# Fitting a helical minibinder to an AbiEii toxin

This site posed a problem of mixed chemistry: a binder had to cover valine, leucine and phenylalanine side chains while also satisfying the arginines, glutamine and aspartate around them. The target was the nucleotidyl transferase AbiEii toxin of a type IV toxin-antitoxin system from Rhodanobacteraceae, and the binder was a 75-residue minibinder.

Target sequence: MNLFPTTGTAPLLGQTLAACVPELRRRCSDPWAVIGSAAAWLAGADVEVADVDVLTSARDARSLVRHWQGRLLDTAGLKDADRFRSHFARFDFPLPVEVMGDLEVARPEGWRRVHVGATTLVQIDRLSVPIPTLDEQLRLLECFGRPKDRLRAGLLTHLRDAPA

Starting binder: MSAREYFDELAREFREIIEHLDEEEFERLVAELIERAEELAEEEGSLELYWEFLRQIVYLRRLYAEIRARRRRRR

Modelled complex:
Amino acid sequence: MNLFPTTGTAPLLGQTLAACVPELRRRCSDPWAVIGSAAAWLAGADVEVADVDVLTSARDARSLVRHWQGRLLDTAGLKDADRFRSHFARFDFPLPVEVMGDLEVARPEGWRRVHVGATTLVQIDRLSVPIPTLDEQLRLLECFGRPKDRLRAGLLTHLRDAPA
Amino acid sequence: MSAREYFDELAREFREIIEHLDEEEFERLVAELIERAEELAEEEGSLELYWEFLRQIVYLRRLYAEIRARRRRRR
């Protein structure tokens, strides 16, 4: 008999992925991936997950606004608008789902589009969830450069460097 | 009439009746506003205009949620 739950960060994360991933697969015409803390958690990092971040195209973001209109909470974007800009929408799922269409980050040379190069599929029950590889997650975190991104990068670096 | 002026008028008309809508009516009108925002933005060739209209729609959703909360407190 299991005296302690063995599920990870949250039943809410599992519920959220079960609700949104099939729709993302059906509705997104362009490449997409779960990024941020949820992607780190899915890769095996011991992080807290407060929302599910989805990177996709602006046209996919518009399609999701139409399809998920009853869940629409906010379109103001990330708090760090001088560092990030995107076609942003936040949706009401068990954990908030934040869709970032055509995400850009401020660089010294100007705004740069954020891309995920290599992805992998993580299997959760009957779901296949696309996330960046560990190397790609580290690259994204370095590009983003916030204090929380550096903390997360530390956890992922440890995970990547651990003996097999 | 400009696309911005036209959409602002639609949103104003929606706001004037919002207290009287049930949830199904509210969602139907929101879907119509989203569709109109898409049409106007496409006609103007402006993705920025679409997101500007969408912020007005988010405002209307928050207003409706507040109205629903007031109704529950009065009971």

Every structure and every effect on binding described here came from computation, not from measurement.

In the starting model, binder helix 2 set E27, I34 and E38 against a target helix carrying V65, R66 and Q69. Binder helix 3 ran from L47, beside the target's strand residue H87, to its own R62, which paired with D74 in a target loop. Each step was made on the parent, meaning the best design so far, and compared with it.

## Step 1. R55K and V58T

Together, R55K and V58T were predicted to impair binding. Binder residue 55 only grazed target T75 as either arginine or lysine, and T58 lay against target L72 and D74 as valine had. A hydroxyl may have been unwelcome beside leucine, but the unchanged contacts did not identify a cause. The parent was kept.

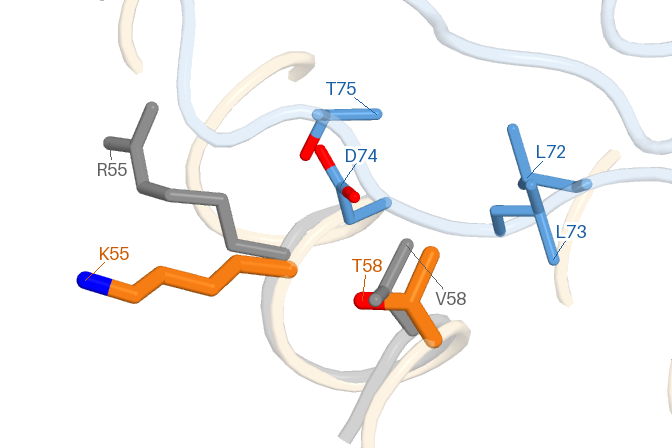
V58T and R55K near target L72, D74 and T75, with old side chains in gray, new ones in orange and target residues in blue. Only one of the repeated predictions is pictured each time, with dashes for its possible hydrogen bonds; the text counts only contacts that most of the models share.

## Step 2. A31N and L47Q

With A31N and L47Q, computed binding went down. Binder N31 made only glancing contact with target R66 and Q69. Q47 kept leucine's contact with target H87 and added a hydrogen bond to target R62. Other polar links formed too, although a backbone hydrogen bond between binder E27 and target Q69 disappeared. The new links may not have repaid the cost of shedding water. Neither substitution was retained.

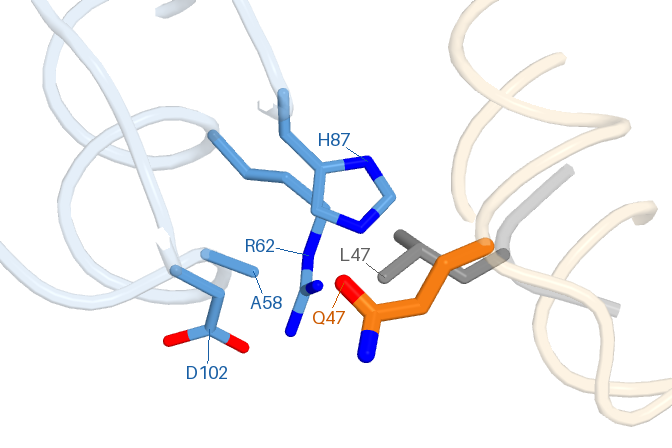
L47Q among target A58, R62, H87 and D102.

## Step 3. E38Q and V58A

Pairing E38Q with V58A sent computed binding sharply down. In the parent, E38 formed a salt bridge with target R66, and V58 rested on target L72 and D74. The variant gave up charge at one position and nonpolar bulk at the other. It could not be placed reliably on the target, so its contacts were unknown, and it was dropped.

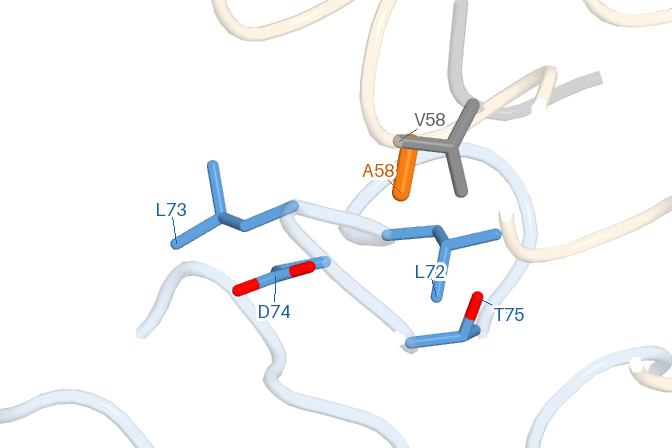
V58A beside the target loop from L72 to T75.

## Step 4. E27L and V58I

E27L with V58I was predicted to impair binding severely. Leucine's side chain could not hydrogen-bond to target Q69 as glutamate had, and isoleucine needed more room than valine near target L72 and D74. Either could have mattered, but no dependable model of the complex emerged. The parent stayed.

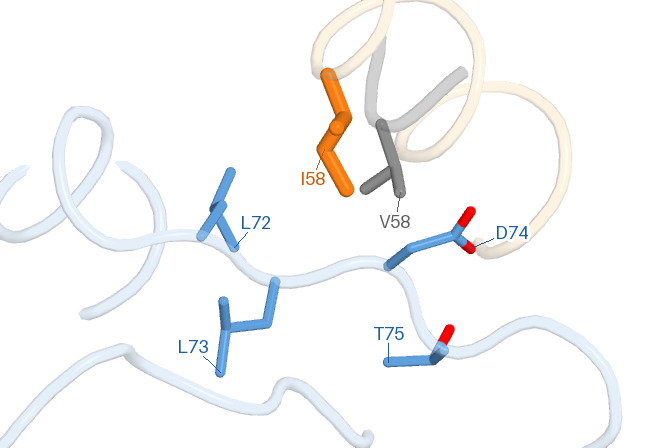
V58I with target L72, L73, D74 and T75.

## Step 5. Y50Q

Computed binding fell steeply with Y50Q alone. The binder's tyrosine had leaned on target R62, and with glutamine the binding arrangement became uncertain. Aromatic rings offer arginine a broad, flat surface, which a flexible amide probably could not replace. Tyrosine was kept.

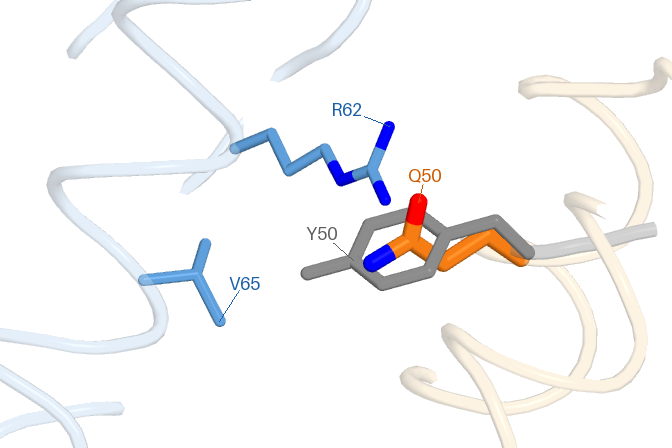
Y50Q next to target R62 and V65.

## Step 6. W51F

W51F was predicted to improve binding greatly. Tryptophan had touched target T75, H87 and F88, whereas phenylalanine settled against F88 alone. Binder L54 also left target T75, while binder E38 gained packing against target R66 and binder V58 reached target L73. The smaller ring may have let the helices seat better, despite having fewer partners itself. This variant became the parent.

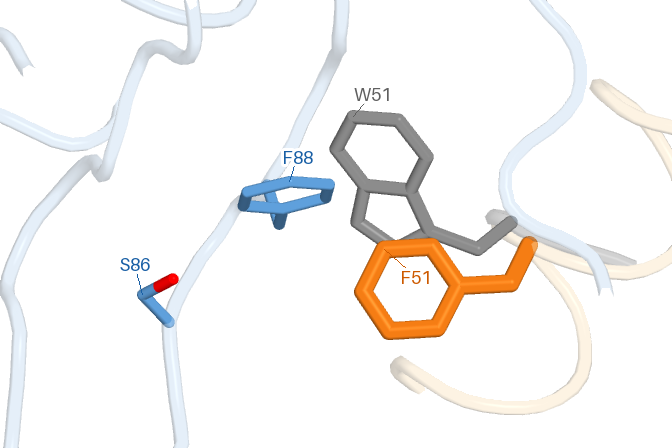
W51F near target S86 and F88, with the old binder laid onto the new pose.

## Step 7. E27M and R61K

After E27M and R61K, computed binding went down by a wide margin. Methionine lost glutamate's hydrogen bonding to target Q69 and merely brushed Q69 and G70. Binder K61 preserved arginine's bond to the backbone of target Q69 but lay against L72 instead of G70. The lost polar anchor at binder position 27 was a plausible cause, though it was not isolated. Both were discarded.

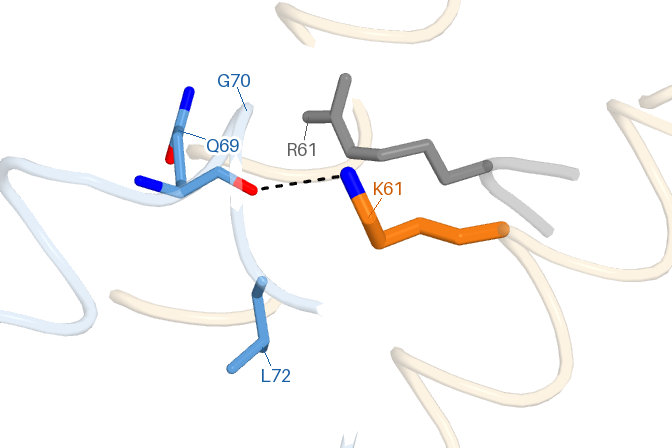
R61K beside target Q69, G70 and L72.

## Step 8. L47S

L47S lowered computed binding. Leucine had rested against target H87, which the short serine hardly reached. Binder F51 exchanged target F88 for H87, and binder L54 returned to target T75. This suggested that leucine helped hold helix 3 in position, and it remained in the parent.

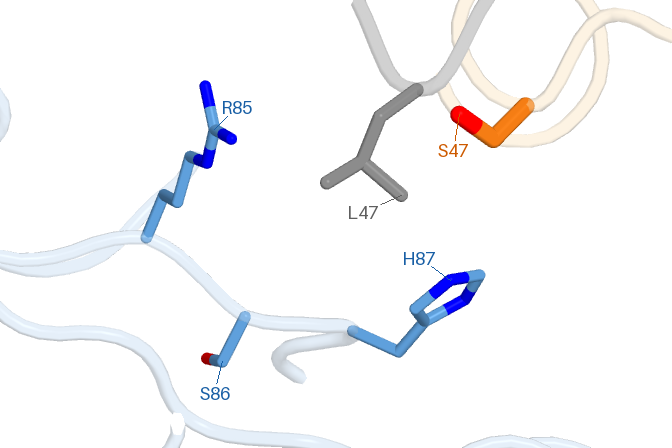
L47S facing target R85, S86 and H87.

## Step 9. E35D

E35D left computed binding essentially unchanged. Binder E35 had no lasting target partner, whereas aspartate met target R66 and formed a salt bridge. Binder E38 lost its own packing and salt bridge with that arginine, so one acid apparently just replaced another. The substitution was not carried forward.

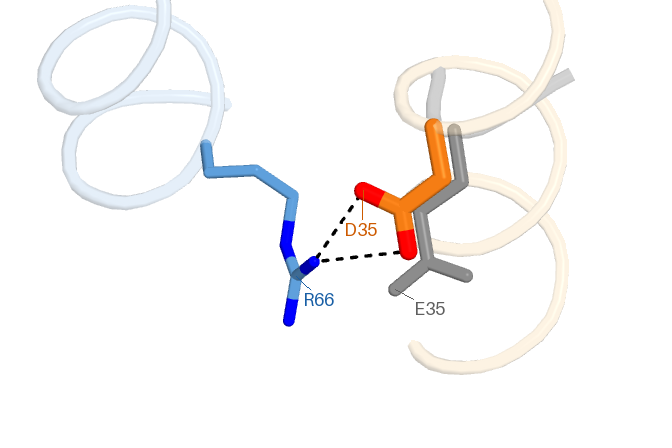
E35D alongside target R66.

## Step 10. L54N

L54N was predicted to impair binding. Leucine had made only light contact with target V65 and L72; asparagine engaged both more closely and hydrogen-bonded to target Q69. However, the binder shifted, its E27 losing the bonds to target Q69 and its I34 leaving target V65. The local gain seemed to cost more elsewhere, and the parent stood.

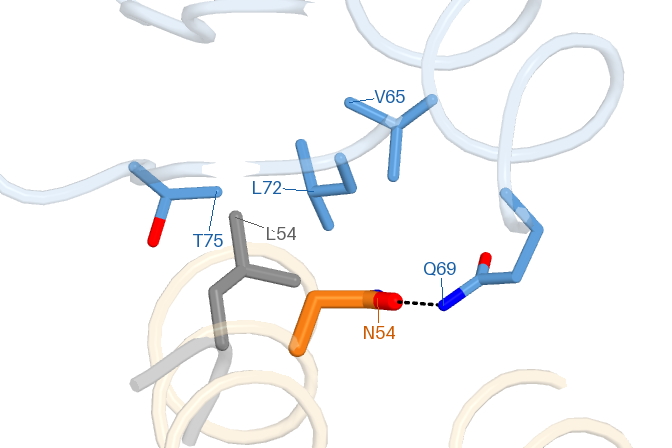
L54N amid target V65, Q69, L72 and T75.

## Step 11. I34F and L54R

Computed binding dropped heavily with I34F and L54R. Binder I34 had sat against target V65 and Q69, with binder L54 close to V65 and L72. The variant had no trustworthy placement. A bulky ring and a long, charged side chain may both have suited this largely nonpolar patch poorly, but their effects could not be separated. Neither was kept.

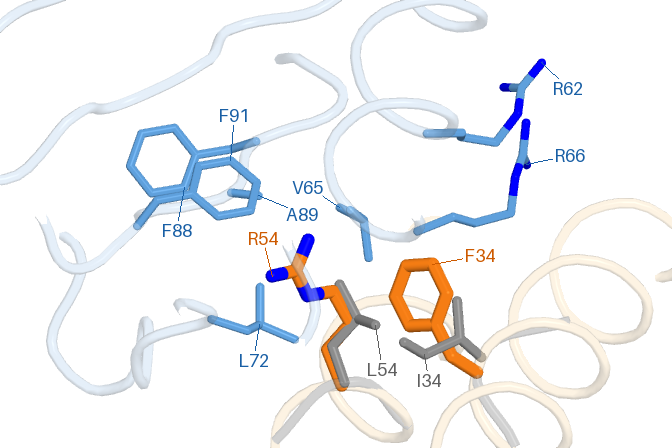
L54R and I34F near target V65, R66, L72 and F88, with the variant laid onto the earlier design's pose.

## Step 12. L47I

L47I was predicted to impair binding strongly. Isoleucine kept leucine's contact with target H87 and added target A58 and R62. Across the interface, though, binder I34, F51 and V58 parted from target V65, F88 and L73, respectively. Since both residues have the same size and similar hydrophobicity, branching next to the backbone probably altered how the helix sat. Leucine stayed.

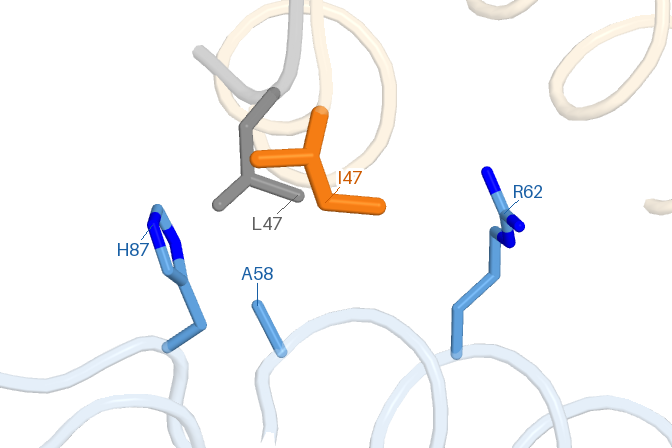
L47I with target A58, R62 and H87, the old binder superposed on the new pose.

## Step 13. E38Q and Y50W

With E38Q and Y50W, computed binding went up. Binder Y50 had only skimmed target R62 and V65 in the parent. Tryptophan spanned target A61, R62, V65, H87 and F88 and hydrogen-bonded to the F88 backbone, a role suited to its large ring and indole NH.

Binder Q38 traded the salt bridge with target R66 for a hydrogen bond and also bonded to the backbone of target R62. Elsewhere, binder E42 paired with target R62, binder L47 reached target R85, and binder L54 closed onto target L72. The gain belonged to the pair of substitutions, and both joined W51F in the new parent.

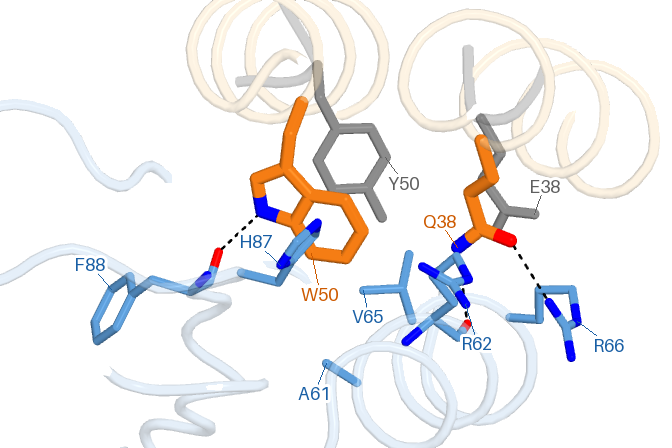
Y50W and E38Q among target A61, R62, V65, R66, H87 and F88.

## Step 14. Q38D

Q38D brought computed binding down. Aspartate formed a salt bridge with target R66 but lacked glutamine's bond to the backbone of target R62. Binder W50 lost target A61 and its bond to the F88 backbone, and binder L54 withdrew from target L72. The shorter, charged side chain apparently supported the surrounding fit less well, so glutamine was retained.

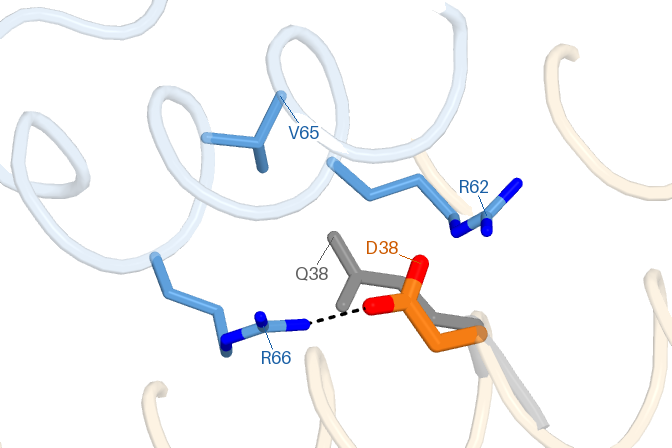
Q38D against target R62, V65 and R66.

## Step 15. Q38D and E48D

Combining Q38D with E48D was predicted to impair binding. Binder position 48 had no persistent target contact with either acid. D38 formed salt bridges with target R62 and R66 in place of glutamine's hydrogen bonds, yet binder W50 and L54 suffered the same losses as in step 14. Extra charge pairing did not appear to compensate, and the parent was unchanged.

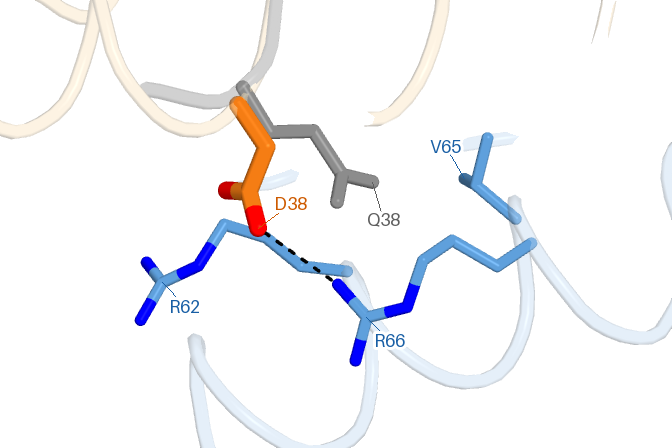
Q38D near target R62, V65 and R66.

## Step 16. Q38D and Y59E

Computed binding declined with Q38D and Y59E. Neither tyrosine nor glutamate at binder position 59 engaged the target consistently. D38 again paired with target R62 and R66, while binder E42 lost its bridge to R62, perhaps through competition. Binder W50 and L54 again lost packing with target A61 and L72, respectively. The pair was set aside.

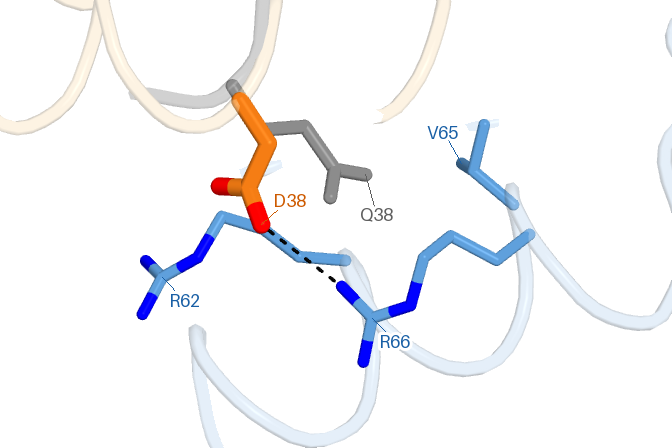
Q38D beside the target helix bearing R62, V65 and R66.

## Step 17. Q38D and W50F

Q38D together with W50F was predicted to impair binding greatly. Phenylalanine reached target R62 and V65 but not A61, H87 or F88, and it had no NH to offer the target backbone. Although D38 paired with target R62 and R66, the binder moved, and its E27 lost hydrogen bonding to target Q69. The setback exceeded that of Q38D alone, suggesting that the indole mattered. The parent was kept.

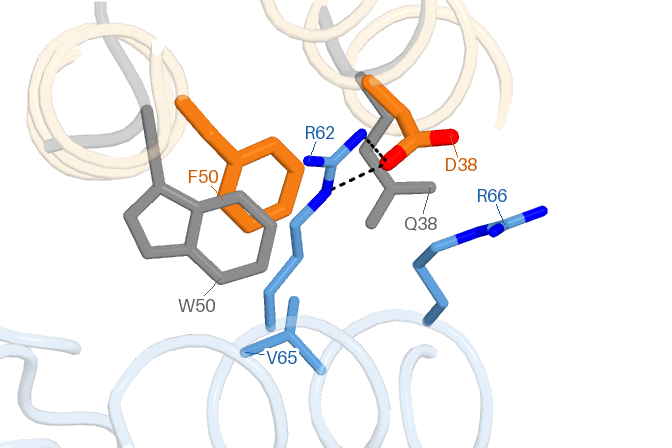
W50F and Q38D near target R62, V65 and R66, with the old binder laid onto the new pose.

## Step 18. L47I and R62L

L47I and R62L in the binder drove computed binding far down. L47 had lain along target R85, S86 and H87, and binder R62 had made a salt bridge with target D74 that leucine could not form. The complex could not be modelled with confidence. Because L47I alone had been very costly in an earlier parent, the salt bridge's share remained unknown. Neither was adopted.

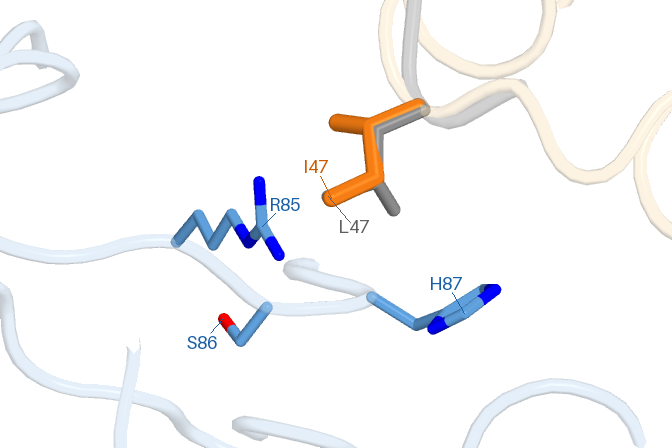
L47I by target R85, S86 and H87, with the variant superposed on the earlier design's pose.

## The resulting design

The best design was that of step 13, carrying E38Q, Y50W and W51F. It was predicted to bind far better than the starting binder, and its interface was modelled with confidence.

Final binder: MSAREYFDELAREFREIIEHLDEEEFERLVAELIERAQELAEEEGSLELWFEFLRQIVYLRRLYAEIRARRRRRR

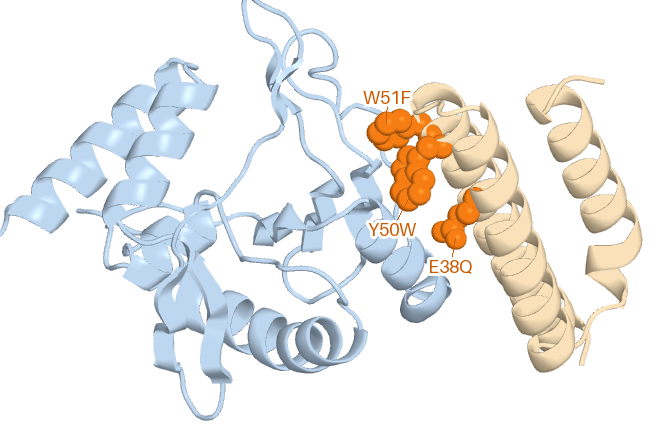
The whole final complex, with the target in pale blue, the binder in pale orange and the side chains that differ from the start as orange spheres.

## What this target wants from a binder

The predictions favored a particular aromatic pair on binder helix 3: tryptophan at 50, bridging the target's helix and strand and bonding to the F88 backbone, and the smaller phenylalanine at 51, against target F88. Around them they favored leucine at binder position 47, where even isoleucine fared badly, and leucine at 54, over target V65 and L72. Binder I34 and V58 completed the nonpolar face, although their replacements were tested only alongside other substitutions.

At the polar rim, the favored design used glutamine at binder position 38 to hydrogen-bond with target R62 and R66, and binder E27 and R61 to hold target Q69. Salt bridges joined binder E42 to target R62 and binder R62 to target D74, though neither was tested by a single substitution.

The predictions argued against aspartate at binder position 38, a small or non-aromatic residue at 50, polar residues at 47 or 54, and branching next to the backbone at 47. They generally favored preserving the fit of the whole interface over adding a local salt bridge or hydrogen bond that disturbed it.